User: The target is a GLPGLI family protein from Chryseobacterium.

Target sequence: MKKILYSFLLFSSVTLFAQQKNPAVKFAVADNAIGTVELFNTTTIKNLMQVSKVYNNPASFPQSLQKYSSVFTKGITEYKFKNGQNPFDKMALSEINVQYNIPADNPVFIEGYEFTDTSALIYPQIRKKMEVKDYNGKKTLFIYTTE

Starting minibinder sequence: QRIYELPPPDYRLDDETQIVEAFRAVLQRVLGSSVDRSEIRVEILNANPRTGRLFVAFIYRLDGRERLAYAETDPADNRVTVEIIQ

In silico complex, binder last:
Amino acid sequence: MKKILYSFLLFSSVTLFAQQKNPAVKFAVADNAIGTVELFNTTTIKNLMQVSKVYNNPASFPQSLQKYSSVFTKGITEYKFKNGQNPFDKMALSEINVQYNIPADNPVFIEGYEFTDTSALIYPQIRKKMEVKDYNGKKTLFIYTTE
Amino acid sequence: QRIYELPPPDYRLDDETQIVEAFRAVLQRVLGSSVDRSEIRVEILNANPRTGRLFVAFIYRLDGRERLAYAETDPADNRVTVEIIQ
């Protein structure tokens, strides 16, 4: 009986590591939507893109990126589409939550970075791995940009 | 850059294998016999289930060089547009 109780407590503690930020990820933005430097530099995509600006920390963000200051604490790279037309669809984090039967406003983690404003748009192609876990009593989506 | 318009091939949007096979043939039809169909790599960059729109990239070999092309289709237009980049 007591061994079963200890096993249950150990299993519960494993979920606490799901919120750890991945320092290796390099976020990017294009056309008001979140991607990664890795995605935008893939052979098939980089021909459509050009780097517009590199912001090394939130203190340097222009007004259009200020909403990401608390999330992109190590900066962000801004890209533009060469033709001024974006051939990709963008999805709100709230839309992705609903597809997984998660309340639209529940926070979403991307590589351990917490997005509480689920109106934020992403390029769906950044989703290499996805997990649904309980976090602080809420059904919560975790997105990973590498496998 | 060269742009070609063709009728769309047969495929199902939810069948990635069909899409890859169909669009490999589309690019070979555009480029002719100088390109080996088995050496055309197709990457689905975007597939929109609501509109049926499809955007793909091609990586292929021609004249000893690796090259890039794109195709875009929209079921409402009954058309595929192929763009040769390199």

All structures here, and all verdicts on whether binding rises, falls or holds, are computed rather than measured.

What does histidine in place of the binder's Phe55 do in the first round?

Expert: It is expected to reduce affinity sharply. Phe55, on the binder's third strand, rests against the target's Leu48 and Pro87, whereas the histidine variant has no reliable bound model. A smaller, more polar ring probably suits those nonpolar neighbours poorly. The starting design remains the incumbent, the best so far and the basis for the next round.

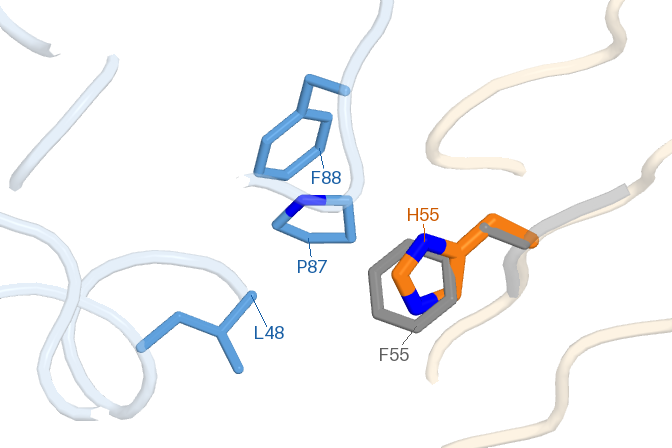
Histidine in place of Phe55, overlaid on the earlier pose near target Leu48, Pro87 and Phe88, with the old side chain gray, the new one orange and target residues blue. Each close-up shows one of several predicted models, with close polar atoms joined by dashes; only those that persist from model to model count as bonds in the text.

User: What about alanine in place of Leu68, together with valine in place of Tyr70?

Expert: Predicted binding is far weaker, so neither is kept. On the fourth strand, Leu68 lies against the target's helical Thr44 and Asn47, while Tyr70 touches target Leu48 and hydrogen-bonds to the Thr44 backbone. The variant cannot be placed with confidence. Both replacements remove bulk, and valine lacks tyrosine's hydroxyl, so either could be responsible.

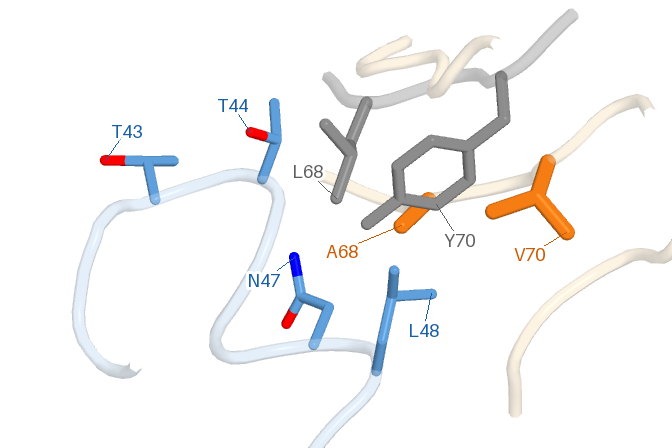
Alanine in place of Leu68 and valine in place of Tyr70, beside target Thr43, Thr44, Asn47 and Leu48.

User: And alanine in place of Glu43, with valine in place of Ile85?

Expert: This is expected to be a much weaker binder, and the incumbent stands. Glu43, on the second strand, leans on target Thr44 and hydrogen-bonds to it; Ile85, on the fifth, only grazes target Asn47. No dependable complex emerges for the variant. Losing glutamate's hydrogen bond is a plausible cause, though the two effects are not separated.

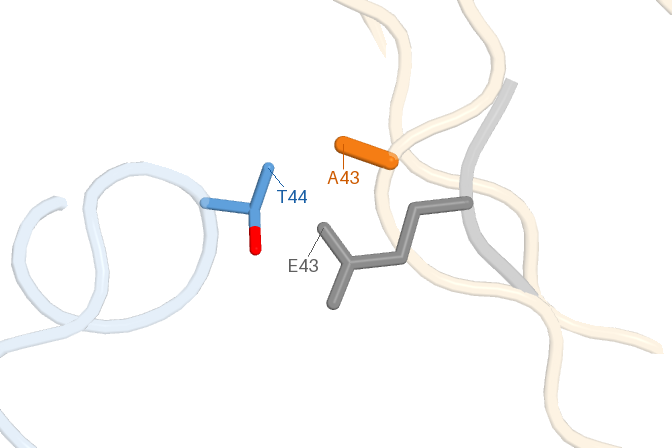
Alanine in place of Glu43, overlaid on the earlier pose beside target Thr44.

User: How does arginine in place of both Asn46 and Glu72 fare?

Expert: The pair is predicted to diminish binding greatly and is dropped. Asn46, on the second strand, nestles against the target's loop residues Phe88 and Asp89, hydrogen-bonding to the latter. Glu72, on the fourth, has no consistent partner. The variant's placement is uncertain. Arginine could in principle pair with aspartate, but it may be too long for the space asparagine occupies.

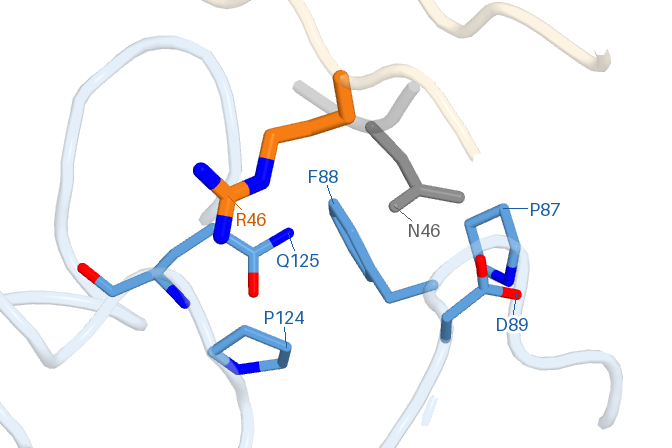
Arginine in place of Asn46, overlaid on the earlier pose near target Pro87, Phe88 and Asp89.

User: What happens with tryptophan in place of Phe55 and histidine in place of Ile85?

Expert: Together they are expected to enhance affinity, and this design becomes the incumbent. Trp55 keeps phenylalanine's contact with target Pro87, though not with Leu48. His85 hydrogen-bonds to target Asn47, which isoleucine only brushes. Elsewhere in the binder, Tyr70 gains a hydrogen bond to that same asparagine, and Leu68 loses contact with target Thr44. Giving the asparagine's amide polar partners may explain the gain, but neither replacement can be credited alone.

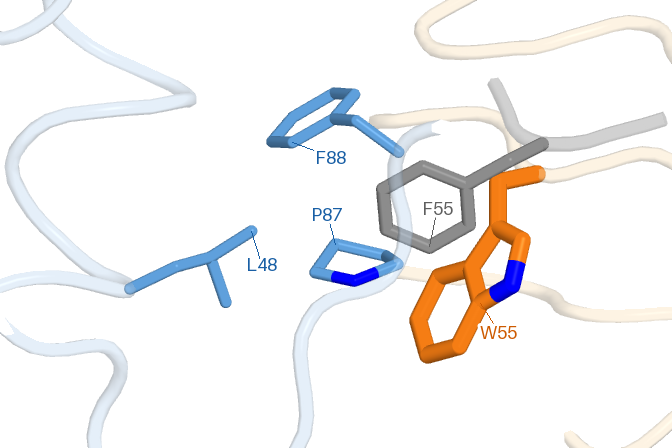
Tryptophan in place of Phe55, beside target Leu48, Pro87 and Phe88.

User: What about threonine in place of Glu43, with arginine in place of Asn46?

Expert: Predicted binding is much weaker, leaving the incumbent unchanged. In the incumbent, Glu43 hydrogen-bonds to target Thr44, and Asn46 to target Asp89 and the Pro87 backbone. The variant has no trustworthy bound arrangement. Threonine may fall short of its partner while arginine overshoots. Arginine at position 46 again accompanies a loss, but again alongside another replacement.

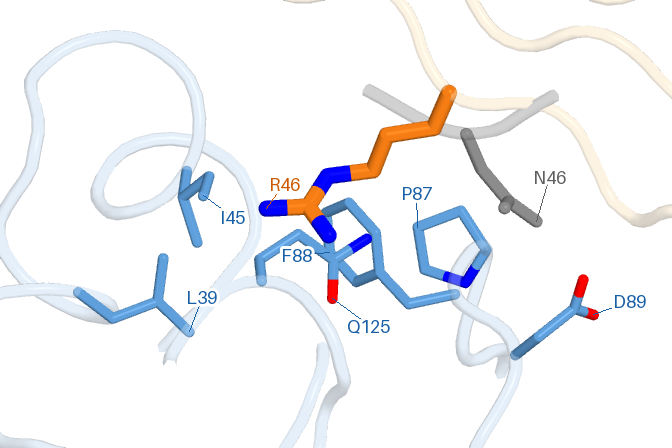
Arginine in place of Asn46, overlaid on the earlier pose near target Pro87, Phe88, Asp89 and Gln125.

User: What does aspartate in place of Leu68 do?

Expert: It is expected to reduce affinity severely, so leucine stays. Leu68 now sits against the target's Thr43 and Asn47, and with aspartate the binder's position is unresolved. The likely problem is that a short, charged group offers less nonpolar surface and is costly to shield from water.

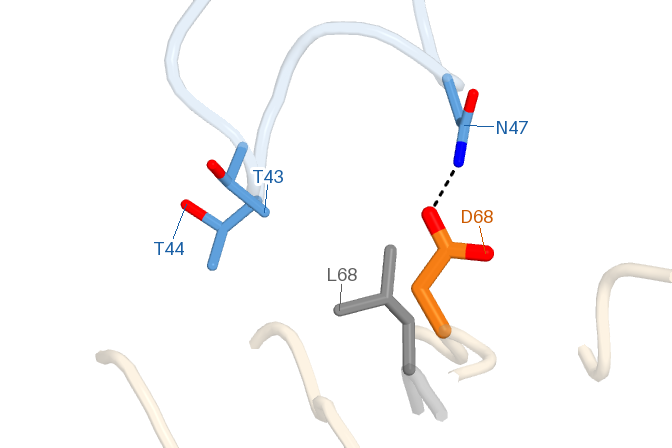
Aspartate in place of Leu68, beside target Thr43, Thr44 and Asn47.

User: How about arginine in place of Leu45, with tryptophan in place of Tyr70?

Expert: The result is expected to be a far weaker binder and is set aside. Leu45, on the second strand, meets target Phe88 and makes a backbone hydrogen bond to target Gln125. Tyr70 touches target Leu48 and hydrogen-bonds to Asn47 and the Thr44 backbone. The new contacts cannot be read reliably. Arginine would bring charge to a hydrophobic contact, and tryptophan adds bulk without a hydroxyl; either might hurt.

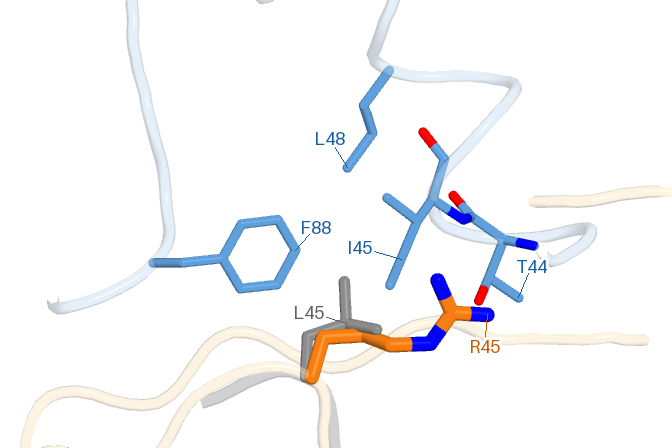
Arginine in place of Leu45, overlaid on the earlier pose near target Thr44, Ile45, Leu48 and Phe88.

User: And tyrosine in place of Asn46, with serine in place of His85?

Expert: That combination is predicted to diminish binding steeply, and the incumbent holds. It removes the side chains that hydrogen-bond to the target's Pro87 backbone, Asp89 and Asn47, and no convincing complex results. Tyrosine may crowd the target loop, or serine may be too short to reach histidine's partner.

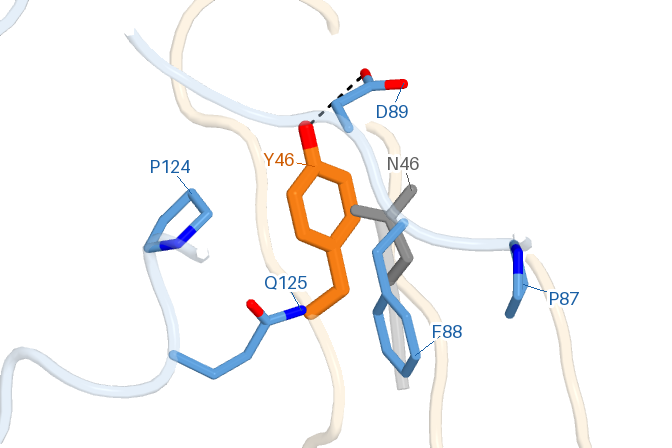
Tyrosine in place of Asn46, near target Pro87, Phe88 and Asp89.

User: What comes of isoleucine in place of Glu43 and threonine in place of His85?

Expert: Predicted binding is far weaker, so both are discarded. The incumbent's hydrogen bonds from these positions go to target Thr44 and Asn47; how the variant would sit is unclear. Isoleucine's side chain cannot hydrogen-bond, and threonine has less reach than histidine, so both links to the target helix may be lost.

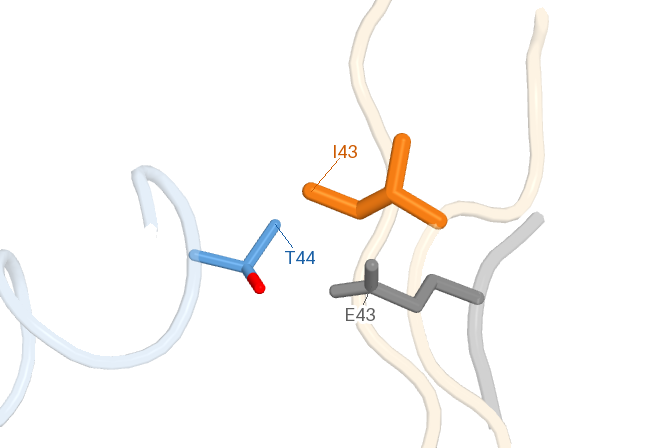
Isoleucine in place of Glu43, overlaid on the earlier pose beside target Thr44.

User: What about asparagine in place of Glu43, with histidine in place of Leu45?

Expert: These are expected to reduce affinity greatly and are not carried forward. Glu43 and Leu45 engage the target's Thr44 and Phe88 respectively, while the variant finds no well-defined fit. Asparagine can hydrogen-bond but lacks glutamate's length and charge, and histidine may be too polar to stand in for leucine.

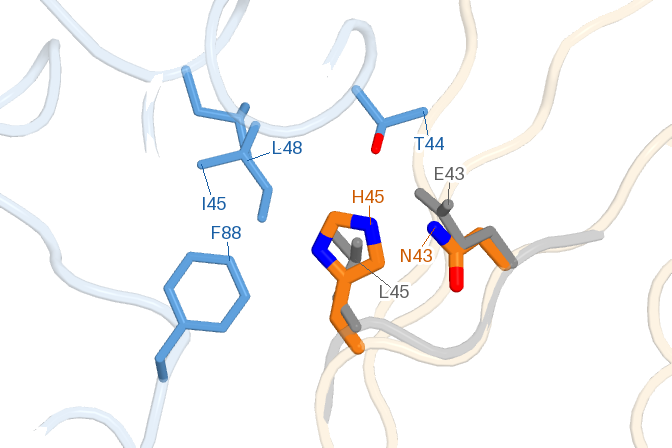
Asparagine in place of Glu43 and histidine in place of Leu45, overlaid on the earlier pose near target Thr44, Ile45, Leu48 and Phe88.

User: How does a round with arginine in place of Tyr70 and tyrosine in place of His85 go?

Expert: This variant is expected to be a much weaker binder, and the incumbent remains. Both original side chains hydrogen-bond to target Asn47, and their replacements yield no credible bound model. Arginine and tyrosine can also form hydrogen bonds, which suggests that shape and reach matter here as well as polarity.

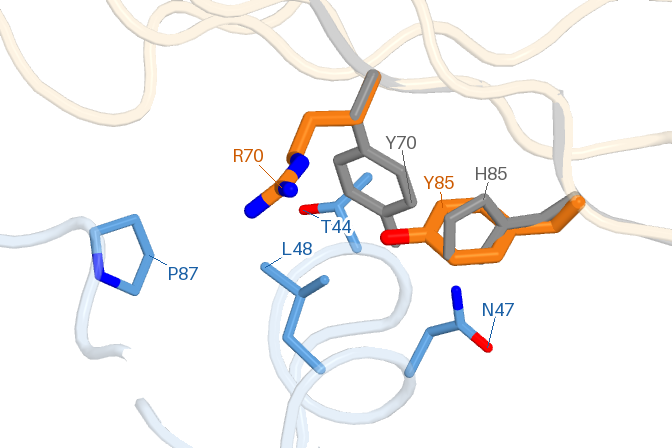
Arginine in place of Tyr70 and tyrosine in place of His85, overlaid on the earlier pose near target Thr44, Asn47 and Leu48.

User: And methionine in place of Leu68?

Expert: It is predicted to diminish binding sharply, so leucine is retained. Leucine fits against target Thr43 and Asn47, while the methionine variant cannot be positioned reliably. The contacts do not explain so large a loss from a mild replacement. Taken with the aspartate result, it hints that leucine's branched shape matters beyond its hydrophobicity.

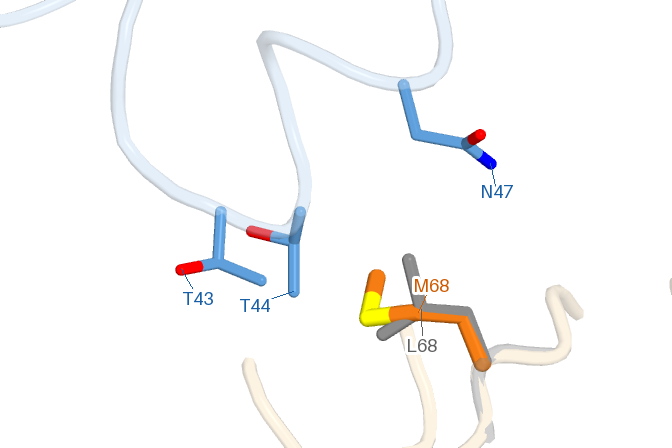
Methionine in place of Leu68, overlaid on the earlier pose beside target Thr43, Thr44 and Asn47.

User: What about alanine in place of Leu54, with valine in place of Trp55?

Expert: Predicted binding is much weaker, and neither is adopted. Trp55 lies against target Pro87, whereas its neighbour Leu54 makes no lasting target contact. The variant's binding mode is uncertain. Valine may be too small to cover the proline, although shrinking Leu54 could also unsettle the binder's own fold.

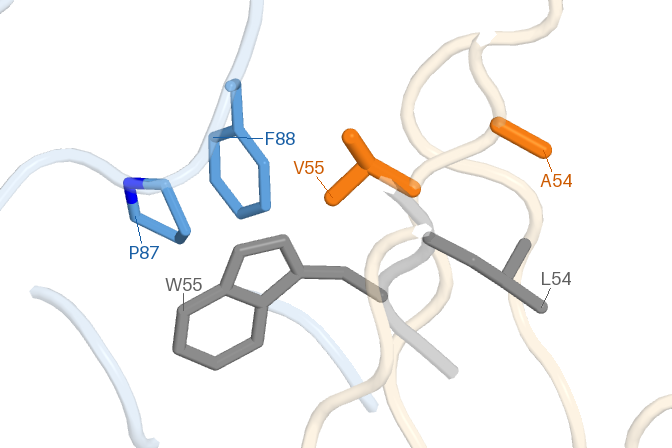
Alanine in place of Leu54 and valine in place of Trp55, with target Pro87 and Phe88.

User: What does arginine in place of Glu72 do by itself?

Expert: It is predicted to boost binding and joins the incumbent. Where glutamate has no steady partner, Arg72 lightly brushes the target's loop residue Gln85, and the binder's Trp55 now rests on that glutamine too. The benefit may come from this added packing or from the altered charge. It also points to arginine in place of Asn46 as the trouble in the fourth round, although the surrounding design differs.

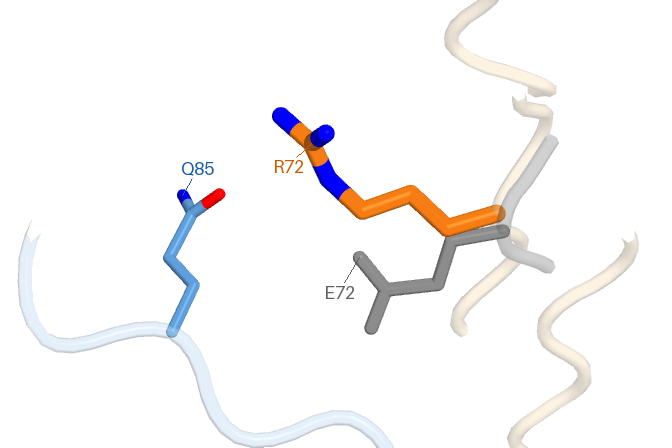
Arginine in place of Glu72, beside target Gln85.

User: And proline in place of Arg37, with serine in place of Asn48?

Expert: This design is expected to be a stronger binder, and both replacements are kept. Position 37, in a binder loop, has no persistent target contact before or after. On the second strand, Ser48 preserves asparagine's hydrogen bond to target Asp89 while giving up the packing against it. The contacts do not explain the gain. Proline might stiffen the loop, or serine might form the bond more comfortably.

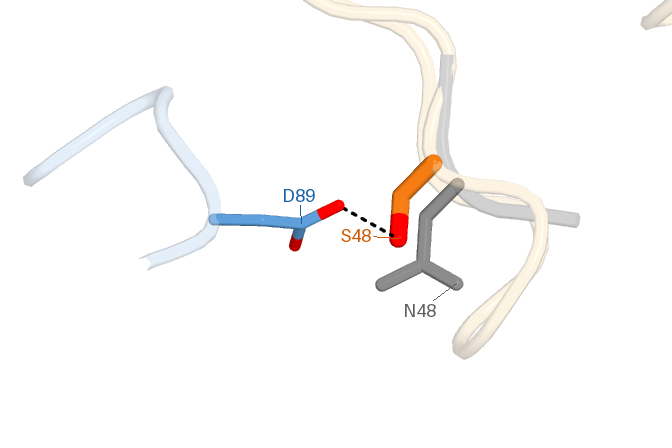
Serine in place of Asn48, beside target Asp89.

User: Which design is best overall?

Expert: The incumbent from that round, whose predicted binding is far stronger than the starting design's: QRIYELPPPDYRLDDETQIVEAFRAVLQRVLGSSVDPSEIRVEILNASPRTGRLWVAFIYRLDGRERLAYARTDPADNRVTVEIHQ

It carries Pro37, Ser48, Trp55, Arg72 and His85, and its interface is modelled with confidence.

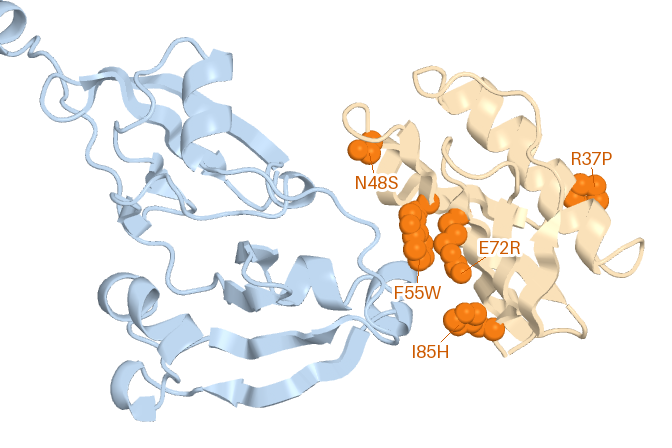
The whole final complex, with the target pale blue, the binder pale orange and side chains that differ from the start as orange spheres.

User: What does this target want from a binder?

Expert: The predictions favor a sheet that meets both a target helix and a target loop. At the helix, they favor Glu43 hydrogen-bonding to target Thr44, with the binder's nonpolar Ala57 and Ile59 against that threonine. Branched Leu68 fits against target Thr43 and Asn47. Tyr70 supplies a ring for target Leu48 and hydrogen bonds to the Thr44 backbone and Asn47, while the binder's His85 gives that asparagine another polar partner.

At the loop, they favor a large aromatic residue at binder position 55 against target Gln85 and Pro87, with Arg72 nearby, and hydrophobic Leu45 against target Phe88. Compact polar side chains complete the interface: Asn46 bonds to the target's Pro87 backbone, and Ser48 to its Asp89.

The predictions disfavor histidine at binder position 55 and aspartate or methionine at 68. Bulky residues at 46, small ones at 55 or 85, and replacements of Glu43, Leu45 or Tyr70 also look best avoided, though that evidence comes only from paired replacements.